Nanobody variants against a bacterial PD(D/E)XK endonuclease domain

The starting design is a nanobody that lays CDR2 and CDR3 against the strands and adjoining loops of its target, a bacterial PD(D/E)XK endonuclease domain-containing protein. All structures and binding effects here are inferred by computation, not measured.

Target: MDHHTKTEGDLGVLKAQVDLYTKGYMILLPHTEHAPFDLVIYKNGVFKRVQVKYREVSSKEILEIRFRSVYSNTKGIVSTDVNKDEIDVYCVYCPNTDECYYFNPKKLHNKSLNLRVEIPKNNQLAHIKYASDYREVP

Starting design: QLQLVESGGGLVQAGGSMRLSCAASGSISKNAMGWHRQAPGKQRELVAAIFGGFIYYDDSVKGRFTISRDNTKNTVYLQMNSLKVEDTAVYYCARSDTKTGRFAYWGQGTQVTVSS

Here is the predicted structure of the unmutated complex.
């Protein structure tokens, strides 16, 4: 992971903390250890483990939410899924909207989900899924 | 069936220290563990919690209380320093349920009494 990727990830986690705090969540602070998730939140007797990602919109104002990683190495193509057993909430910070979007990883059956961040002017795509519908922790 | 057993409570003078222990009959490594307290006539409140490498303290105890755990002994501790009369309460150990994330397993509680 290069230096720019770490900076974007750190900003995403900070933005998620602000958004979750504003929504009334207690934020558990990092103590000493690495975890497969970035935050722990608590509200009304319930703990949730949160993984945060940083994603920019595409040229078509689509926010693509990816649930697996694909990369190459000397042994070929490698694909890894989000670890649904070790996280409860998948959070995406989008710098273009300056908003956080929240998903239940157990309900993410596809490799990706495409969300529109703006409403088309003439409503041509009535089946569009909108990022604004994912603003609350599930 | 998981059992949680608190120990270490009792009587202490203000300004003193006390360490509570909570022994679990099973693994706690993948769960949130917390200490709650309930004073007479008050609602039970979360005092401190630990979940993996993440810790929470209520503002009223921050800097005075320290939560820690030993996963090899399945035990959670609450070190309480600079005790005040308002810390008098029954202290409960709790563990979250993995599926729901909710505090679902509770000890019987241990009395902490801070005298002036």
């Amino acid at each position: 992971m290069d230096h720019h990727t770490k900076t974007e990830g750190d900003l995403g986690v900070l933005k998620a903390q602000v958004d979750l705090y504003t929504k009334g969540y207690m934020i558990l602070l990092p103590h000493t250890e690495h975890a497969p998730f970035d935050l722990v939140i608590y509200k009304n007797g319930v703990f949730k483990r949160v993984q945060v990602k940083y994603r920019e919109v595409s040229s078509k104002e689509i926010l693509e939410i990816r649930f697996r990683s694909v990369y190459s190495n000397t042994k070929g193509i490698v694909s890894t899924d989000v670890n649904k057993d070790e996280i409860d909430v998948y959070c995406v910070y989008c710098p273009n909207t300056d908003e956080c979007y929240y998903f239940n990883p157990k309900k993410l059956h596809n490799k990706s989900l495409n969300l529109r961040v703006e409403i088309p002017k003439n409503n041509q795509l009535a089946h569009i899924k909108y990022a604004s519908d994912y603003r609350e922790v599930p | 069936q998981l059992q949680l057993v608190e120990s270490g409570g009792g009587l202490v003078q203000a300004g003193g220290s006390m360490r509570l222990s909570c022994a679990a009959s099973g693994s706690i490594s993948k769960n949130a563990m917390g200490w709650h307290r309930q004073a007479p006539g008050k609602q039970r409140e979360l005092v401190a919690a630990i979940f993996g490498g993440f810790i929470y303290y209520d503002d009223s105890v921050k800097g005075r209380f320290t939560i820690s755990r030993d996963n090899t002994k399945n035990t959670v501790y609450l070190q309480m320093n600079s005790l005040k009369v308002e810390d008098t309460a029954v202290y409960y150990c709790a563990r979250s349920d993995t599926k729901t994330g909710r505090f679902a397993y509770w000890g019987q509680g241990t009395q902490v009494t801070v005298s002036s």

Numbering is sequential along each chain, not by an antibody scheme. In CDR2, Phe54 nestles among target residues including Leu28, Pro30, Phe37 and Val40, while Gly53 and Ile55 form backbone hydrogen bonds with target His31 and Leu29. In CDR3, Gly101 and Phe103 pair likewise with target Phe47 and Gly45. Binder Ala32, Ala49, Phe51 and Phe103 surround target Phe47.

The first mutant, G53Y with Y56I and F103L, is favored over the start by the calculation and becomes the current lead. Tyr53 rests against target Pro30 and His31, and Ile56 reaches beyond target Met26 and Leu28 to Tyr42 and Phe47, which binder position 103 gives up. The added contacts may outweigh the losses, which include Ile55's bond to target Leu29, but no single mutation can be credited.

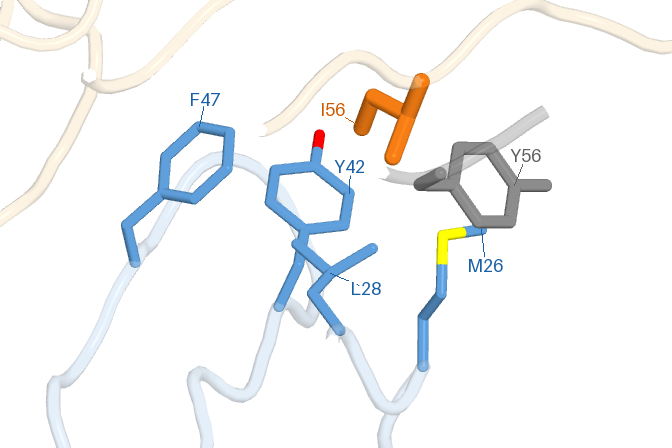
Y56I, with the old side chain gray, the new one orange, and target Met26, Leu28, Tyr42 and Phe47 blue. The close-ups each come from a single predicted structure, whose polar contacts are dashed; the discussion ignores those that don't recur across predictions.

Adding G101W and R102Y lowers predicted affinity. Trp101 keeps the backbone bond, leans on target Phe47 and Arg49, and hydrogen-bonds to Asp88. Tyr102 touches target Gly45 and Val46 but lacks arginine's bond to the Asn44 backbone. Losing arginine or accommodating the bulky indole may cost more than these contacts return.

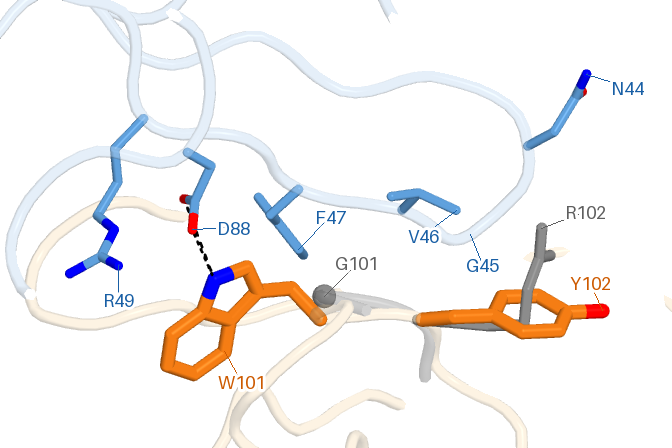
G101W and R102Y beside target Asn44, Val46, Phe47, Arg49 and Asp88.

The F51I and F54L mutant is far less likely to bind, by the model, and cannot be placed reliably. In the current lead, Phe51 covers target Val40, Phe47 and Arg49, and Phe54 fills the neighboring hydrophobic patch. Smaller, branched side chains probably cannot replace both flat rings.

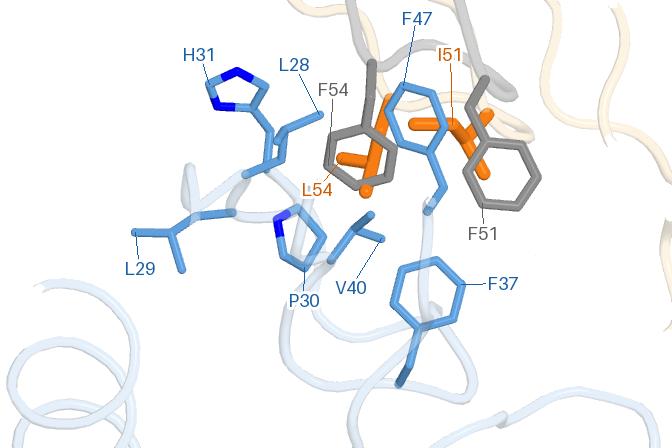
F54L and F51I with target Leu28, Pro30, Phe37, Val40 and Phe47.

Y53N with I56W leaves predicted affinity about the same, and neither is kept. Asn53 trades the ring's contacts with target Pro30 and His31 for a hydrogen bond to Thr32, while still bonding to the His31 backbone. Trp56 lets go of target Tyr42 and Phe47, but binder Leu103 takes them up, so the exchanges may cancel.

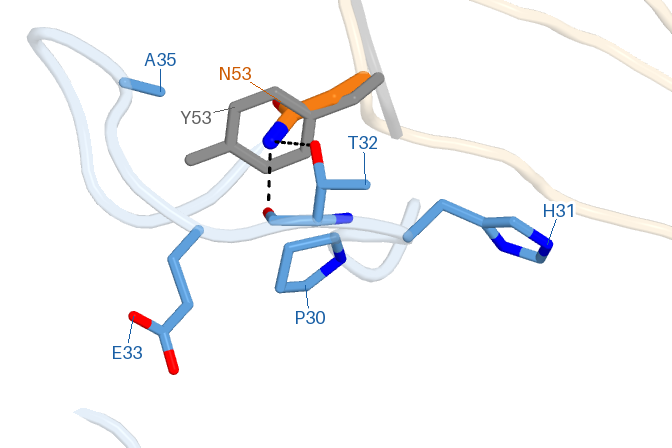
Y53N near target Pro30, His31 and Thr32, with the old binder laid onto the new pose.

R102E with L103D is strongly disfavored by the calculation, which finds no dependable binding arrangement. Previously, Arg102 bonded to the backbone of target Asn44 and lay against Val46, while Leu103 paired with target Gly45. Two carboxylates are probably costly to strip of water beside this largely nonpolar stretch.

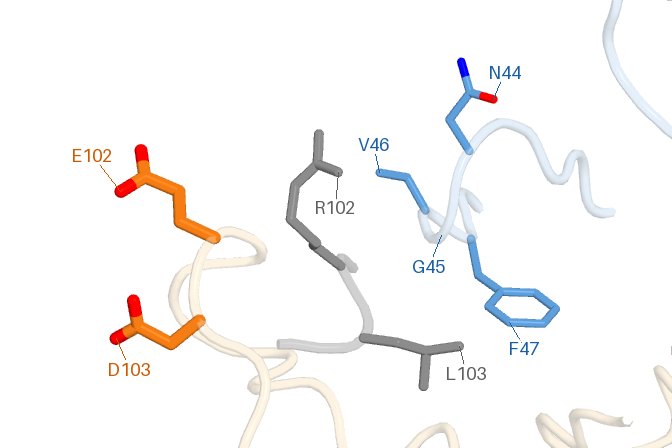
R102E and L103D laid onto the earlier pose, beside target Asn44, Gly45, Val46 and Phe47.

With F51L and Y53G, the nanobody is about as likely to bind, by the model, and the current lead stays. Leu51 holds target Val40 and Arg49 but loses Phe47, and Gly53 offers only a backbone bond to target His31. Binder Phe54 gains target Asp38 and Leu39, and framework Leu46 gains target Met26, which may compensate.

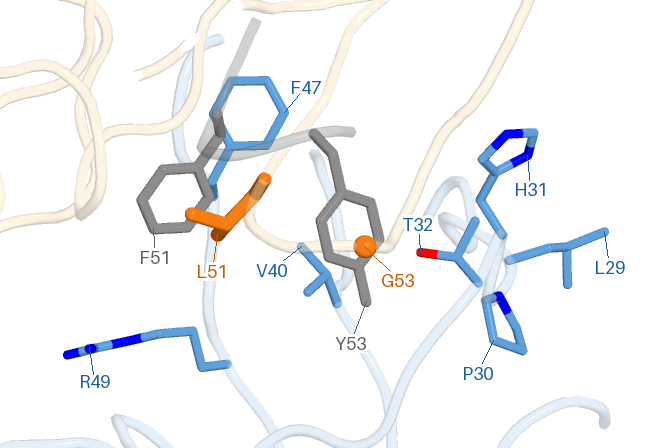
F51L and Y53G with target Pro30, His31, Val40, Phe47 and Arg49.

F51M together with Y53Q is expected to reduce affinity. Met51 still meets target Val40, Phe47 and Arg49, and Gln53 reproduces tyrosine's interactions with target Pro30 and His31. The contacts do not explain the result, though flexible side chains generally cost more to immobilize than rings.

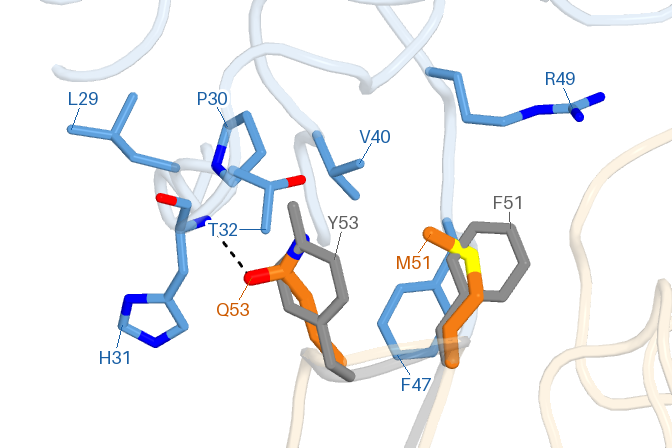
Y53Q and F51M beside target Pro30, His31, Val40, Phe47 and Arg49.

For A49I, Y53W and F54W combined, predicted affinity is much lower, and no trustworthy complex emerges. All three enlarge residues already touching the target: Ala49 at target Phe47, Tyr53 at target His31, and Phe54 in the hydrophobic patch. Crowding is plausible, but its source is not isolated.

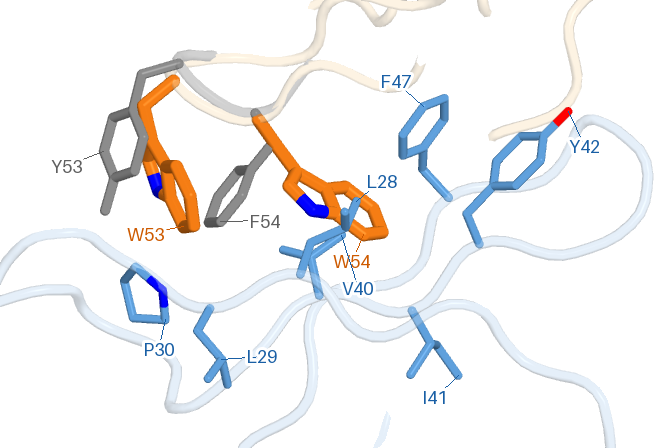
F54W and Y53W laid onto the earlier pose, near target Leu28, Pro30, Val40 and Phe47.

A49M with F51M is disfavored by the calculation. Met49 touches target Phe47 as alanine did, while Met51 loses that ring. Binder Tyr53 moves from target Pro30 toward Ala35, and Ile56 loses target Tyr42. The longer side chain at 49 may displace its neighbors without reaching anything new.

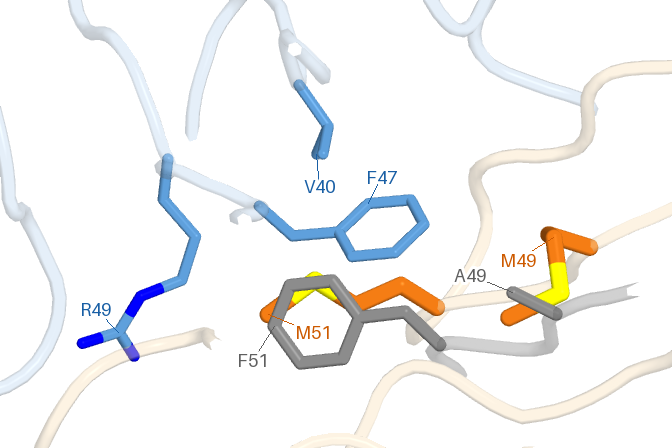
F51M and A49M with target Val40, Phe47 and Arg49.

Y53F and T100M make the nanobody far less likely to bind, by the model, and leave its placement uncertain. Phe53 lacks the hydroxyl of Tyr53, a residue that hydrogen-bonds to the backbone of target His31 in the current lead. Thr100 only grazes target Val46, Phe47 and Lys48, where a longer methionine might not fit. Neither set of contacts clearly accounts for so large a drop.

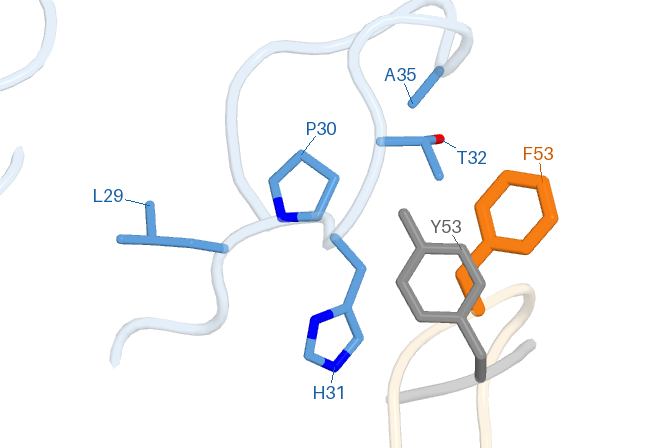
Y53F near target Pro30, His31, Thr32 and Ala35.

I56Y with L103I is expected to enhance affinity, and this mutant becomes the current lead. The restored Tyr56 keeps target Met26 and Leu28 but releases Tyr42 and Phe47. Ile103 now covers both rings and retains the backbone bond to target Gly45, suggesting that its branching suits this spot. Binder Tyr53 also slides toward target Thr32 and Ala35.

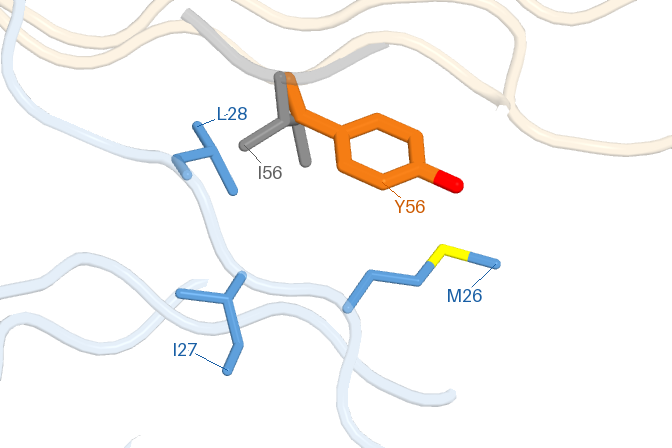
I56Y beside target Met26, Ile27 and Leu28, with the old binder laid onto the new pose.

With Y56W and R102Y, predicted affinity is lower. Trp56 touches the same target Met26 and Leu28, while Tyr102 leaves target Val46 for Lys48. The whole nanobody shifts: framework Leu46 gains target Leu28 and Phe47, but Phe51 loses target Val40 and Tyr53 its backbone bond to target His31. The bulkier rings may be accommodated at the expense of CDR2's fit.

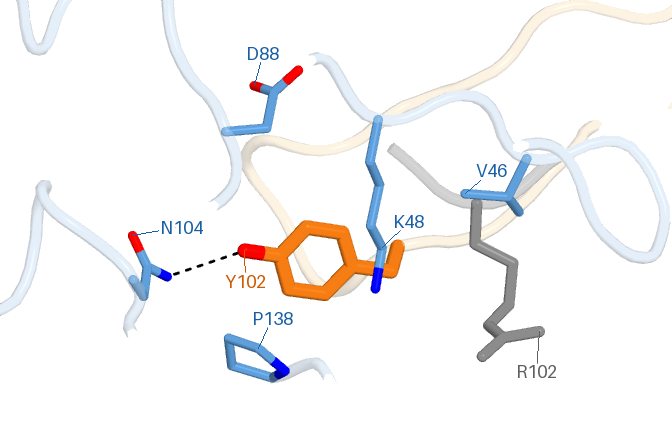
R102Y near target Val46, Lys48 and Asp88, with the old binder laid onto the new pose.

F54G paired with I103F is expected to reduce affinity sharply, and no credible complex is found. Glycine removes the ring that fills the patch around target Leu28, Pro30, Phe37 and Val40. Since Phe103 reaches target Tyr42 and Phe47 in the starting design, much as Ile103 does, the emptied patch is the likelier cause.

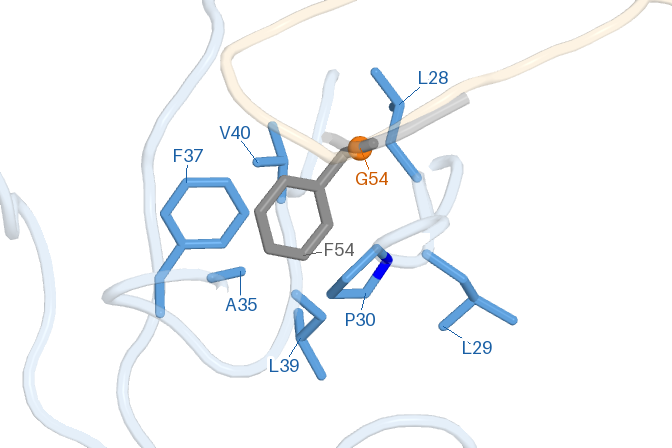
F54G among target Leu28, Pro30, Ala35, Phe37 and Val40.

The N31S and G101F mutant is more likely to bind, by the model, and takes over as the current lead. Phe101 keeps glycine's backbone bond to target Phe47 and adds a ring against Phe47 and Arg49, whose flat side chains are good partners for an aromatic group. Binder position 31 has no lasting contact before or after, so the gain probably comes from Phe101, though it is not tested alone.

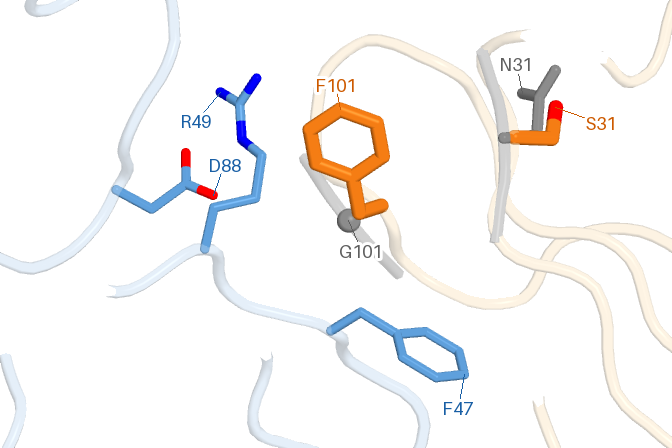
G101F and N31S, with target Phe47, Arg49 and Asp88.

G52H plus F101Y is disfavored by the calculation. Tyr101 repeats phenylalanine's contacts, and its hydroxyl finds no target partner. His52 reaches target Phe37, where glycine only brushed His31, but neighboring Tyr53 loses a hydrogen bond to target His31 and its contact with Ala35. A side chain at 52 may disturb the CDR2 turn.

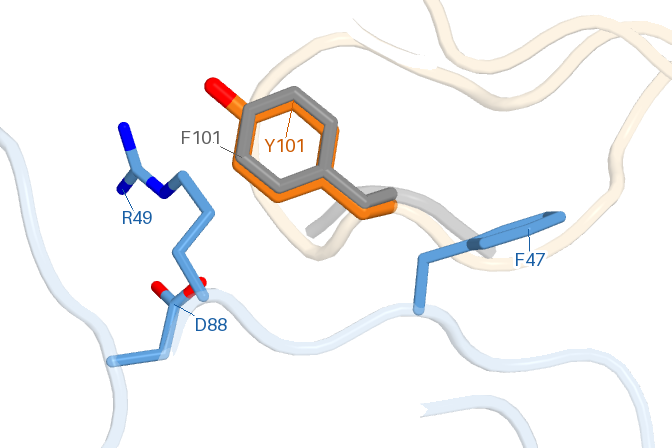
F101Y beside target Phe47, Arg49 and Asp88.

Combining Y56F with R102Y gives lower predicted affinity. Phe56 stays on target Met26 and Leu28 but loses the contact Tyr56 now makes with Ile27, and Tyr102 lies against target Val46 as arginine does. The missing hydroxyl could matter, as could the missing charge: all three mutants carrying R102Y are disfavored, though each has a second mutation.

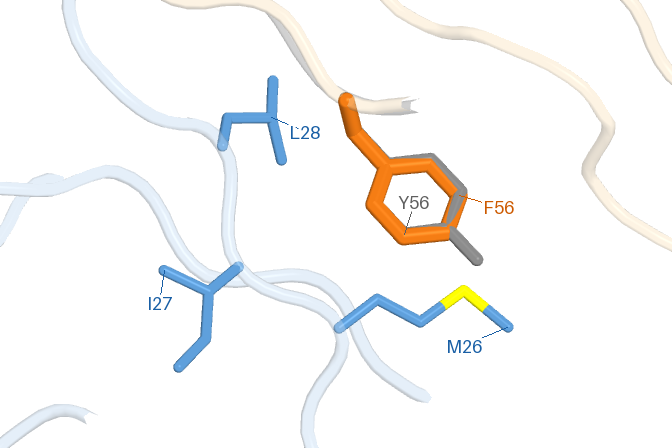
Y56F against target Met26, Ile27 and Leu28.

F54M with Y56F is expected to reduce affinity greatly. Met54 keeps most of phenylalanine's neighbors, losing only target Ala35, and Phe56 again loses target Ile27. These small losses hardly explain the size of the effect. Because the previous mutant also carries Y56F and suffers less, a flexible chain probably fills the patch at 54 less well than a rigid ring.

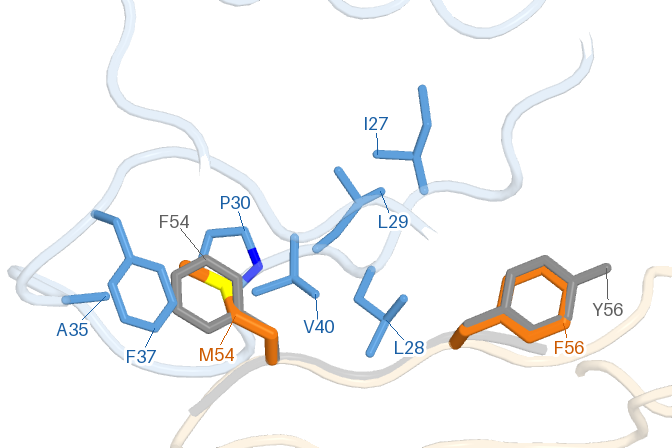
F54M and Y56F with target Ile27, Leu28, Pro30, Ala35, Phe37 and Val40.

The best design overall is the current lead, which differs from the start by N31S, G53Y, G101F and F103I. The calculation strongly favors it over the starting design, and its interface is predicted with confidence.

Final design: QLQLVESGGGLVQAGGSMRLSCAASGSISKSAMGWHRQAPGKQRELVAAIFGYFIYYDDSVKGRFTISRDNTKNTVYLQMNSLKVEDTAVYYCARSDTKTFRIAYWGQGTQVTVSS

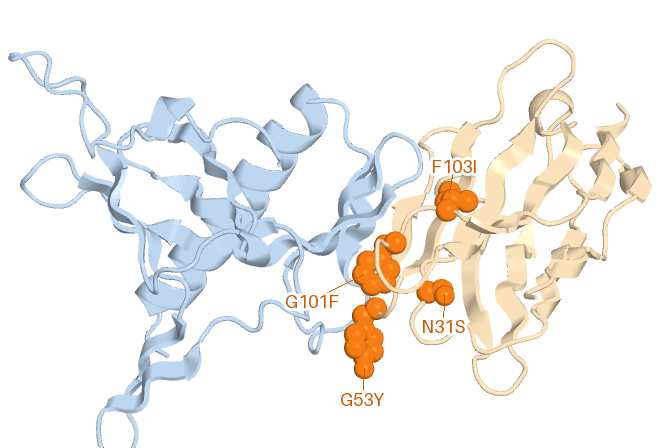
The whole final complex, with the target pale blue, the binder pale orange, and side chains that differ from the start as orange spheres.

Against this target, the predictions favor a binder that pairs with exposed backbone at target Leu29, His31, Gly45 and Phe47 and covers the nonpolar surface between them. Binder Phe54 appears central, filling the patch around target Leu28, Pro30, Phe37 and Val40; every mutant replacing it fares far worse, although all carry other mutations. Around target Phe47, the favored set is Phe51, Phe101, a branched Ile103 and a small Ala49. Tyr56 suits the target strand from Met26 to Leu28, and arginine is preferred at 102. Tyrosine is retained at 53, though mutants with asparagine there, or with glycine alongside Leu51, come out about level.

The predictions disfavor the combinations that put acidic residues at binder positions 102 and 103, tyrosine at 102, methionine at 51, phenylalanine or tryptophan at 53, or larger side chains at 49, 52 and 100.